# A nanobody against a Klebsiella FimD/PapC C-terminal domain

The starting design is a nanobody that meets its target, a FimD/PapC C-terminal domain-containing protein from Klebsiella, with all three CDR loops and part of its framework. Every structure and every reported effect on binding is a computational prediction, not an experimental measurement.

Target sequence: MKISYQARQGYPLLITVTGAAHPLPFGTEVHDASGRTVGYVGQGGQIYARVEQVRGVLTVRAGEQSCRLAYVLSNGQAETLEQLSLRCE

Starting nanobody: QVQLVESGGGLVQAGASLRLSCAASGSIDSYPTKMLGWYRQAPGKQRELVAAIFAIINKANYADSVKGRFTISRDRAKNMVYLQMNSLKPEDTAVYYCNFWGFGGSGNEHSWGQGTQVTVSS

This is the structural model for those sequences.
């Protein structure tokens, strides 16, 4: 059985977050606009995620703090890491 | 469903080394994005992330308290994840859990192992 015929392409992201009132906690989930978990907050408050759209919004919730991160991929090359600096809304 | 089984825990003296193993079974390859990692929980404390691999870029992350002492690694052919723990301290005493997050494609899955006890005596 082969599942690779229908695999969706994706865009792995490494996101440096600016403008957050408090450092985002290590291990916090990152959600896309539909509420699916697409990544997490890693070491140093950077976000590791994988998205399937070249633009969108990611949300991180840590206690009462909520951080919205709007992104537009500059390269848009599937399965190639994009490094972004995004401002916490 | 992904199933995770940890092994390799035990009682050791401060300064010693241990290697934890996590055997993963099931369809981890059906997730284009996946993270494999280790959490730990000490008595009276919250569970904390120790180390994780973001598998598509093979990037390892470590909690500050273990940097330079612990190394996470993966054997893809055997579906194994390892945590090499060197220079162990009494503060490393905890139950260690293997953890899997699979994202995208066919959905999301978040799985835990049953845990393995590590006790470090002074």
């Amino acid at each position: 059985m082969k599942i690779s015929y229908q695999a969706r392409q994706g865009y792995p992201l490494l996101i440096t977050v600016t403008g957050a009132a408090h450092p985002l906690p290590f291990g916090t989930e990152v959600h896309d606009a539909s509420g699916r978990t697409v990544g997490y907050v890693g070491q140093g408050g950077q976000i590791y995620a994988r998205v399937e759209q070249v633009r969108g919004v990611l949300t991180v919730r840590a206690g009462e703090q909520s951080c919205r991160l709007a992104y537009v991929l500059s390269n848009g090359q599937a399965e190639t890491l994009e490094q972004l600096s995004l401002r916490c809304e | 469903q992904v199933q995770l089984v940890e092994s390799g825990g035990g009682l050791v003296q401060a300064g010693a080394s241990l290697r934890l193993s996590c055997a993963a079974s099931g369809s981890i390859d059906s997730y284009p994005t996946k993270m494999l990692g280790w959490y730990r929980q000490a008595p009276g404390k919250q569970r904390e992330l120790v180390a994780a691999i973001f598998a598509i870029i093979n990037k390892a992350n470590y909690a500050d308290s273990v940097k330079g002492r612990f190394t996470i690694s993966r054997d893809r052919a055997k579906n194994m994840v390892y945590l090499q723990m060197n220079s162990l301290k009494p503060e490393d005493t905890a139950v260690y859990y293997c953890n899997f997050w699979g994202f995208g494609g066919s959905g999301n899955e978040h799985s835990w192992g049953q845990g393995t006890q590590v006790t470090v005596s002074s």

Residues are numbered sequentially along each chain, not by an antibody scheme. The binder's CDR1 lies against target Arg50 and Tyr40, and its CDR2 against Phe26, Gln43, Tyr48 and Leu81. CDR3 reaches target Glu29, Thr37 and Val38. From the framework, Leu49 rests on target Phe26, and the backbone of Tyr62 hydrogen-bonds to target Gln43.

Each step makes substitutions in the template, meaning the best design so far, and is compared with it. Substituted positions are always the binder's.

## 1. Lys59 and Asn108

Lysine 59 to phenylalanine is paired with asparagine 108 to methionine. Lys59, in CDR2, lies against target Tyr48, while Asn108, in CDR3, grazes target Thr37.

The variant ranks lower, and the starting design remains the template. The model cannot place this variant reliably, so no contacts are available to explain the result.

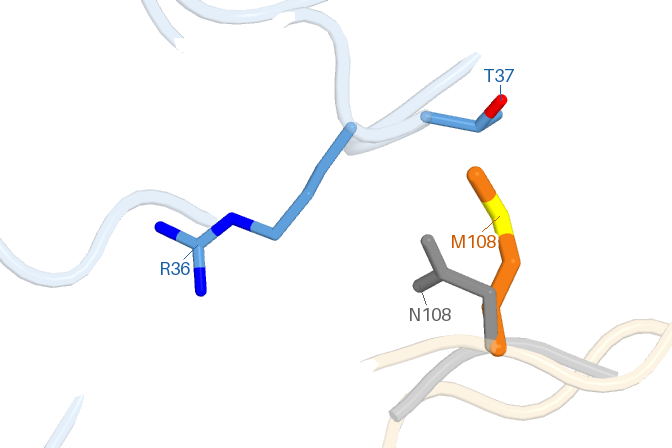
Asparagine 108 to methionine, with the variant laid onto the earlier pose near target Arg36 and Thr37; close-ups show the old side chain in gray, the new in orange and target residues in blue. Here and below, any dashes link polar atoms that lie close in one sampled model; a bond that most other predictions lack is treated as absent in the text.

## 2. Pro32, Lys34 and Ala60

This step combines proline 32 to glutamate, lysine 34 to glutamate and alanine 60 to glycine. In CDR1, Pro32 touches target Arg50 and Lys34 has no steady contact; nor does Ala60 in CDR2.

Predicted affinity is much higher, and the variant becomes the template. The pose shifts, with Glu34 forming salt bridges to target Arg8 and Arg50, Glu32 resting against Arg8, and Gly60 brushing Gln43. Binder Ile56 also gains target Leu81, and binder Trp101 gains Val38. Acidic side chains plausibly suit this basic patch, though this step cannot divide the credit.

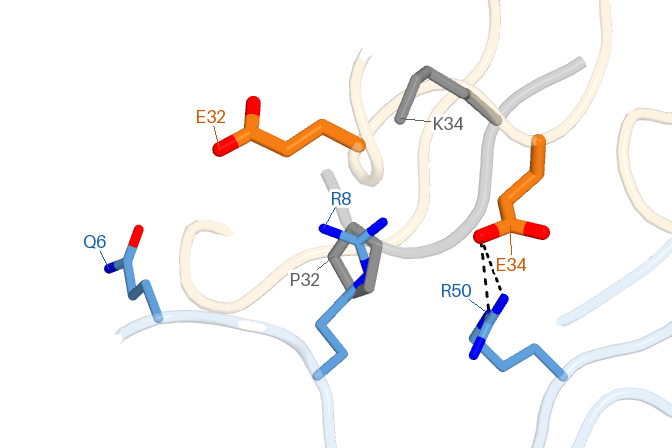
Proline 32 and lysine 34 to glutamate, with target Gln6, Arg8 and Arg50.

## 3. Glu34

Glutamate 34 to lysine restores the original residue at the position that pairs with target Arg8 and Arg50.

The predicted effect is strongly negative, so Glu34 stays. Lysine still touches Arg50, but the salt bridges give way to neighboring positive charges, and binder Trp101 loses target Thr37. This isolated reversal suggests that the acid at 34 supplies much of the previous gain.

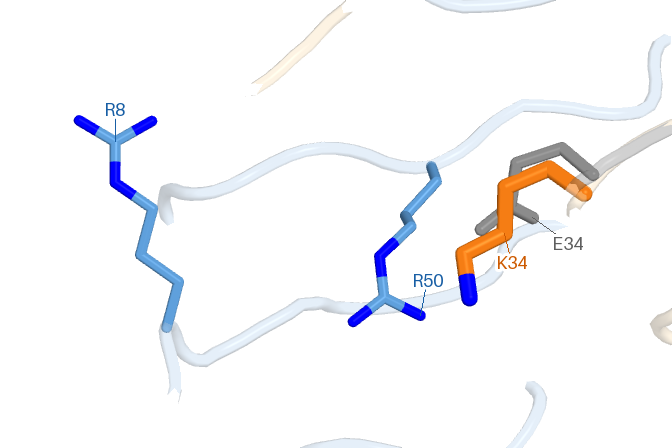
Glutamate 34 to lysine, with target Arg8 and Arg50.

## 4. Met35, Gly104 and Asn108

The substitutions are methionine 35 to isoleucine, glycine 104 to arginine and asparagine 108 to aspartate. Met35 in CDR1 lies on target Tyr40. In CDR3, Gly104 skims target Arg8, and Asn108 now hydrogen-bonds to the backbone of target Thr37.

This variant ranks far lower and is dropped. Ile35 keeps Tyr40, but the pose moves and binder Phe54 loses that ring. Asp108 has no steady contact, and Arg104 only skims Arg8. The missing hydrogen bond and the added positive charge near an arginine may both contribute.

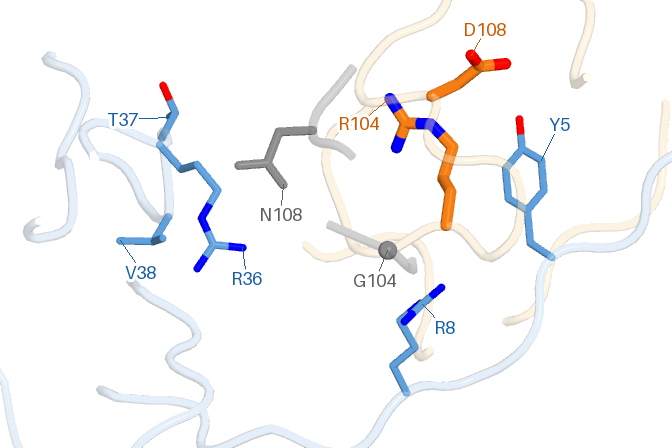
Glycine 104 to arginine and asparagine 108 to aspartate, with target Tyr5, Arg8, Arg36, Thr37 and Val38.

## 5. Tyr31 and Gly107

Tyrosine 31 to methionine in CDR1 comes with glycine 107 to aspartate in CDR3. Neither original residue steadily touches the target.

The pair is predicted to be harmless but no improvement, and the template stands. The new residues make no steady contact either, which probably explains the indifference.

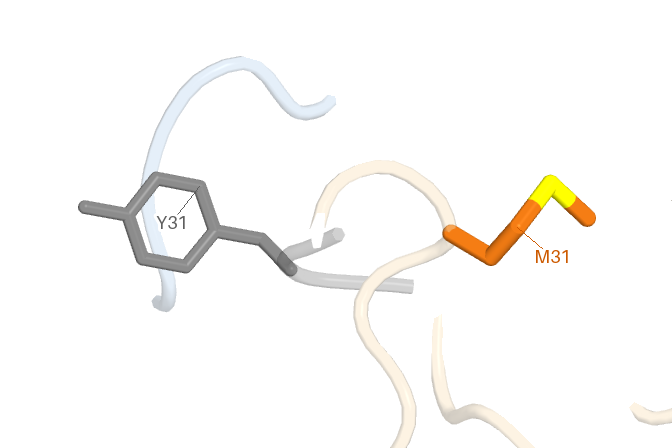
Tyrosine 31 to methionine, with the old binder laid onto the new pose and no target residue near enough to draw.

## 6. Asn61

Asparagine 61 to methionine alters a CDR2 residue that touches target Phe26 and Gln43 and hydrogen-bonds to the Gln43 backbone.

The substitution is expected to hurt, and Asn61 is kept. Methionine spreads over target Phe26, Gly42, Gln43 and Tyr48, while binder Tyr31 picks up target Arg8 and binder Asn108 rests against Thr37. The hydrogen bond is gone, however, and the wider contact apparently does not replace it.

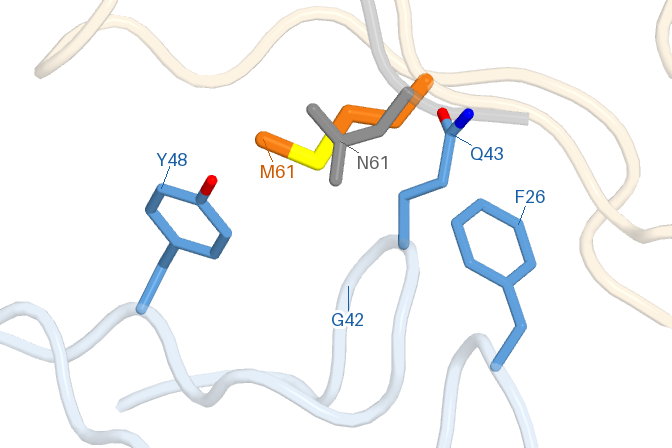
Asparagine 61 to methionine, with target Phe26, Gly42, Gln43 and Tyr48.

## 7. Tyr31 and His110

Tyrosine 31 to threonine accompanies histidine 110 to glutamine. Tyr31 has no steady partner, whereas His110 in CDR3 hydrogen-bonds to target Tyr40.

Predicted affinity is about the same, leaving the template as it is. Neither new residue holds a steady contact, so the His110 bond seems dispensable in this setting.

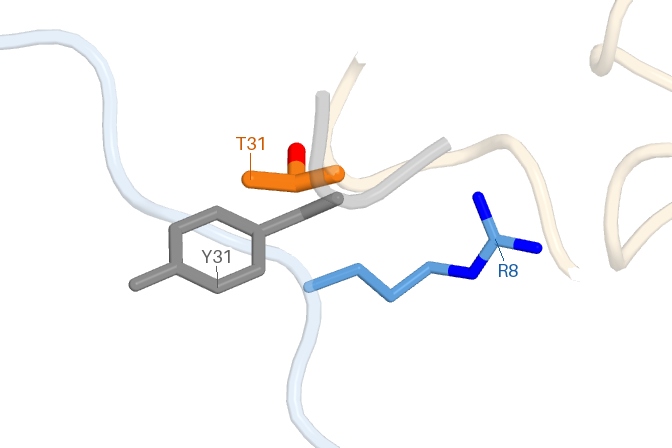
Tyrosine 31 to threonine, with target Arg8.

## 8. Asn61 and Gly104

Here asparagine 61 to tyrosine joins glycine 104 to tryptophan. Asn61 touches target Phe26 and bonds to the Gln43 backbone; Gly104 grazes target Arg8.

The predicted effect is negative, and neither is adopted. Tyr61 covers target Phe26, Gly42 and Gln43 without the hydrogen bond, and Trp104 finds no steady partner. Binder Ile57 trades target Tyr48 for Leu14, binder Glu34 gains a hydrogen bond to Tyr48, and binder His110 leans on Tyr40. The lost bond at 61 is again a plausible cause, though Trp104 may share responsibility.

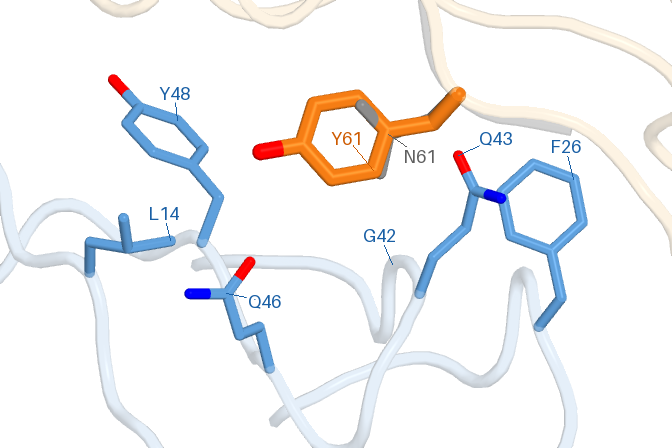
Asparagine 61 to tyrosine, with target Leu14, Phe26, Gly42, Gln43, Gln46 and Tyr48.

## 9. Ile57

Isoleucine 57 to valine shortens a CDR2 side chain that rests on target Tyr48.

The variant ranks about level with the template and is not carried forward. Valine still reaches Tyr48, so the extra carbon of isoleucine appears to add little.

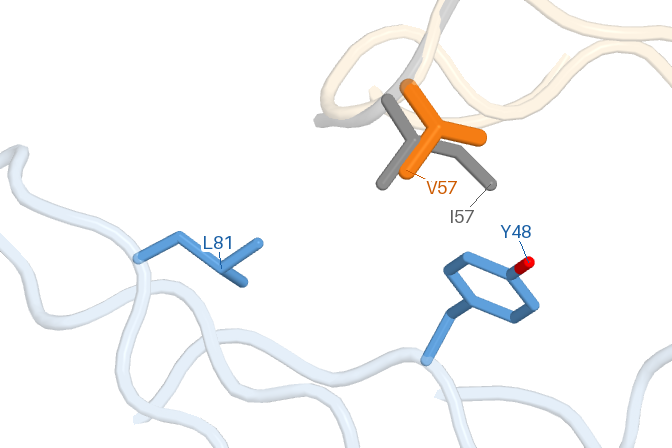
Isoleucine 57 to valine, with target Tyr48 and Leu81.

## 10. Asp29 and Ile57

Aspartate 29 to tyrosine is made together with isoleucine 57 to threonine. Asp29 in CDR1 has no steady contact, and Ile57 lies against target Tyr48.

Predicted affinity is higher, and both enter the template. Thr57, branched like isoleucine and valine, keeps the Tyr48 contact, while Tyr29 shows no steady partner here. The contacts do not explain the gain, and neither substitution is tested alone.

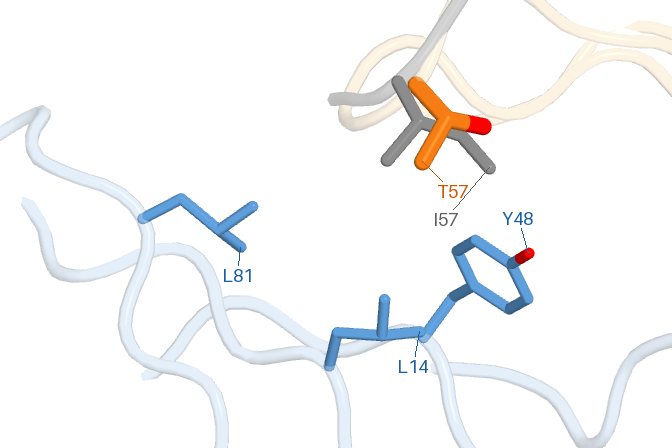
Isoleucine 57 to threonine, with target Leu14, Tyr48 and Leu81.

## 11. Ile56

Isoleucine 56 to glycine removes a CDR2 side chain nestled among target Pro12, Tyr48 and Leu81.

This is predicted to be very harmful, so Ile56 remains. Glycine has no steady contact and the pose shifts. Binder Thr33 now meets target Arg50, but binder Glu34 loses that arginine, salt bridge included. Ile56 probably both fills a hydrophobic patch and steadies the binder's orientation.

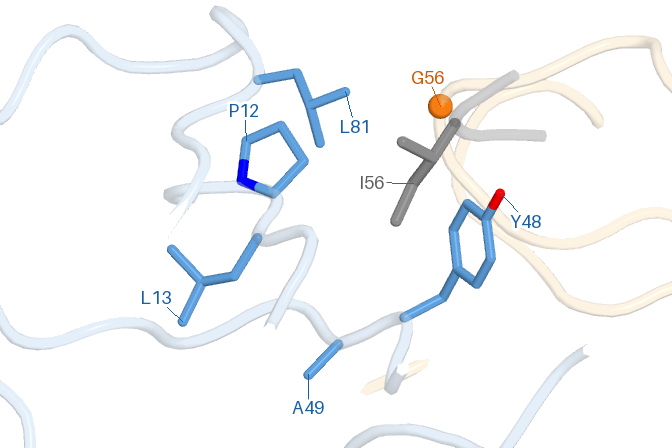
Isoleucine 56 to glycine, with target Pro12, Leu13, Tyr48, Ala49 and Leu81.

## 12. Met35, Asn61 and Phe103

This step makes methionine 35 to phenylalanine, asparagine 61 to histidine and phenylalanine 103 to histidine. Met35 touches target Tyr40. Asn61 meets target Phe26, Gln43 and Tyr48 and bonds to the Gln43 backbone, while Phe103 in CDR3 brushes target Arg8.

Predicted affinity is much lower, and the template is unchanged. Phe35 and His61 keep the same neighbors, but the hydrogen bond disappears, and His103 lies against target Arg50. The pose shifts and binder Trp101 loses target Thr37. The lost bond or the bulkier ring at 35 could be responsible; their effects cannot be separated.

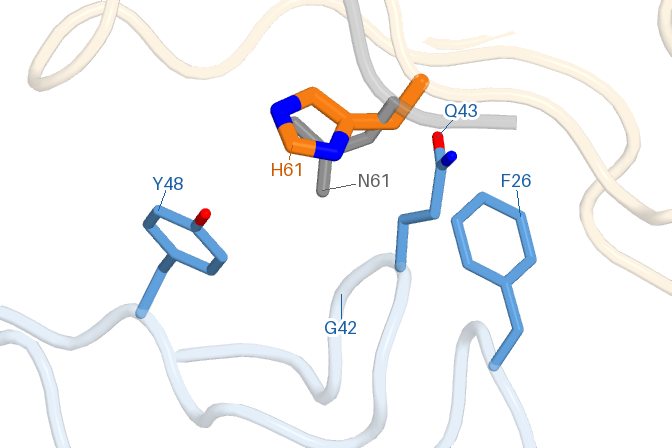
Asparagine 61 to histidine, with target Phe26, Gly42, Gln43 and Tyr48.

## 13. Phe54

Phenylalanine 54 to leucine replaces a CDR2 ring that contacts target Tyr40, Gly42 and Tyr48.

The design ranks much lower, and Phe54 is retained. Leucine reaches only Tyr48. In the shifted pose, binder Thr57 loses Tyr48 and binder His110 loses its bond to Tyr40, while binder Phe103 picks up target Glu52. Spanning the target's tyrosines seems to take a broad, flat ring as well as hydrophobicity.

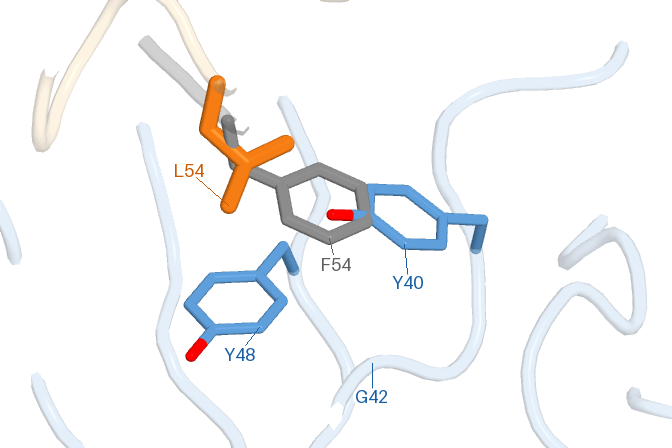
Phenylalanine 54 to leucine, with target Tyr40, Gly42 and Tyr48.

## 14. Asn108

Asparagine 108 to serine changes a CDR3 residue that has no steady contact in the current template.

The substitution is predicted to be helpful and joins the template. Ser108 hydrogen-bonds to the backbone of target Thr37, as asparagine does in an earlier template, and binder Phe103 gains target Val38. The shorter polar side chain may let CDR3 settle closer to this edge of the target.

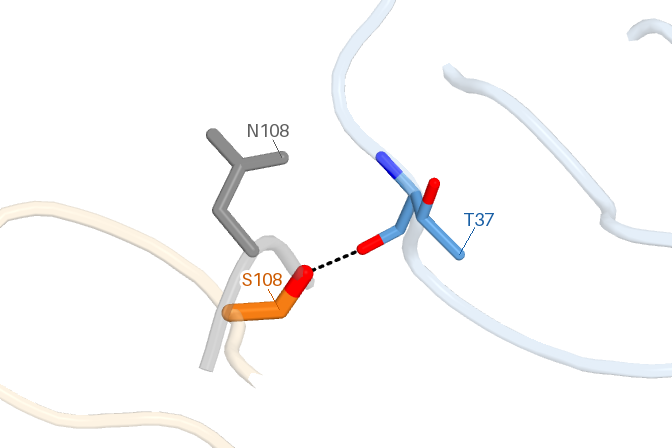
Asparagine 108 to serine, with target Thr37.

## 15. Tyr31

Tyrosine 31 to isoleucine revisits a CDR1 position without a steady target partner.

The predicted effect is neutral, and the template keeps Tyr31. Like methionine and threonine, isoleucine makes no steady contact, suggesting that this position contributes little.

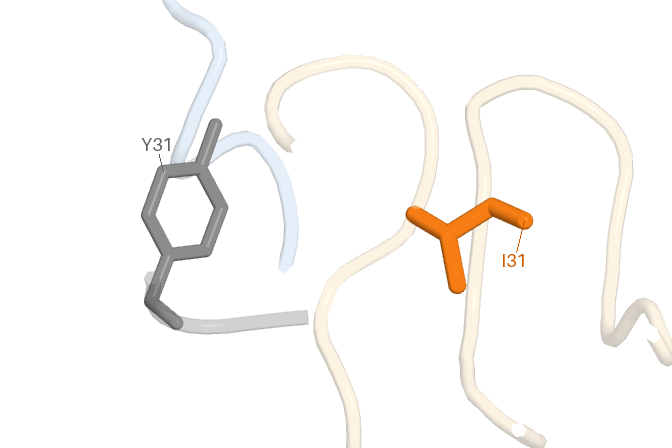
Tyrosine 31 to isoleucine, with the old binder laid onto the new pose and no target residue within drawing range.

## 16. Met35 and Asn61

Methionine 35 to leucine is combined with asparagine 61 to threonine. Met35 rests on target Tyr40, and Asn61 touches target Phe26, Gln43 and Tyr48 while bonding to the Gln43 backbone.

The pair is expected to hurt badly and is discarded. No dependable pose emerges, so the cause is uncertain, although every other variant altered at either position also ranks lower.

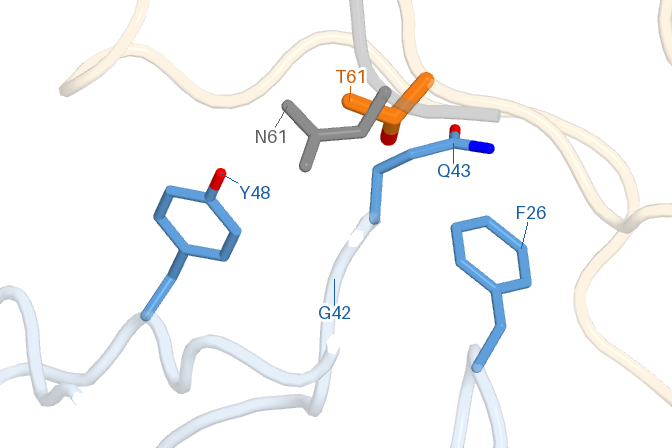
Asparagine 61 to threonine, with target Phe26, Gly42, Gln43 and Tyr48.

## The best design

The template from step 14 is the best overall, with much higher predicted affinity than the start and a confidently modelled interface.

Final nanobody: QVQLVESGGGLVQAGASLRLSCAASGSIYSYETEMLGWYRQAPGKQRELVAAIFAITNKGNYADSVKGRFTISRDRAKNMVYLQMNSLKPEDTAVYYCNFWGFGGSGSEHSWGQGTQVTVSS

It carries Tyr29, Glu32, Glu34, Thr57, Gly60 and Ser108. In this model, binder Tyr29 touches target Tyr5, and binder Glu34 keeps its salt bridge to target Arg50.

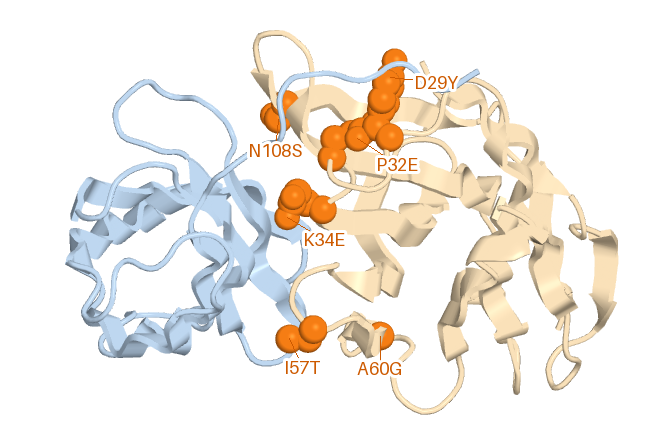
The final complex, with the target in pale blue, the binder in pale orange and side chains that differ from the start as orange spheres.

## What this target wants

The predictions favor an acid at binder position 34, facing target Arg50 and nearby Arg8. In CDR2 they favor an aromatic ring at 54 across target Tyr40 and Tyr48, and a hydrophobic side chain at 56 against Pro12, Tyr48 and Leu81. They also favor hydrogen bonds to the target backbone, from binder Asn61 to Gln43 and from a small polar residue, serine, at 108 to Thr37.

Binder Met35 on target Tyr40 looks worth keeping, though it is only ever changed alongside other positions. Binder Trp101 covers the target from Thr37 to Tyr40 but is never varied. Binder position 31 appears tolerant, and 57 accepts isoleucine, valine or threonine.

The changes to avoid, by these predictions, are a positive charge at 34, smaller side chains at 54 or 56, and trading the hydrogen bond at 61 for bulk.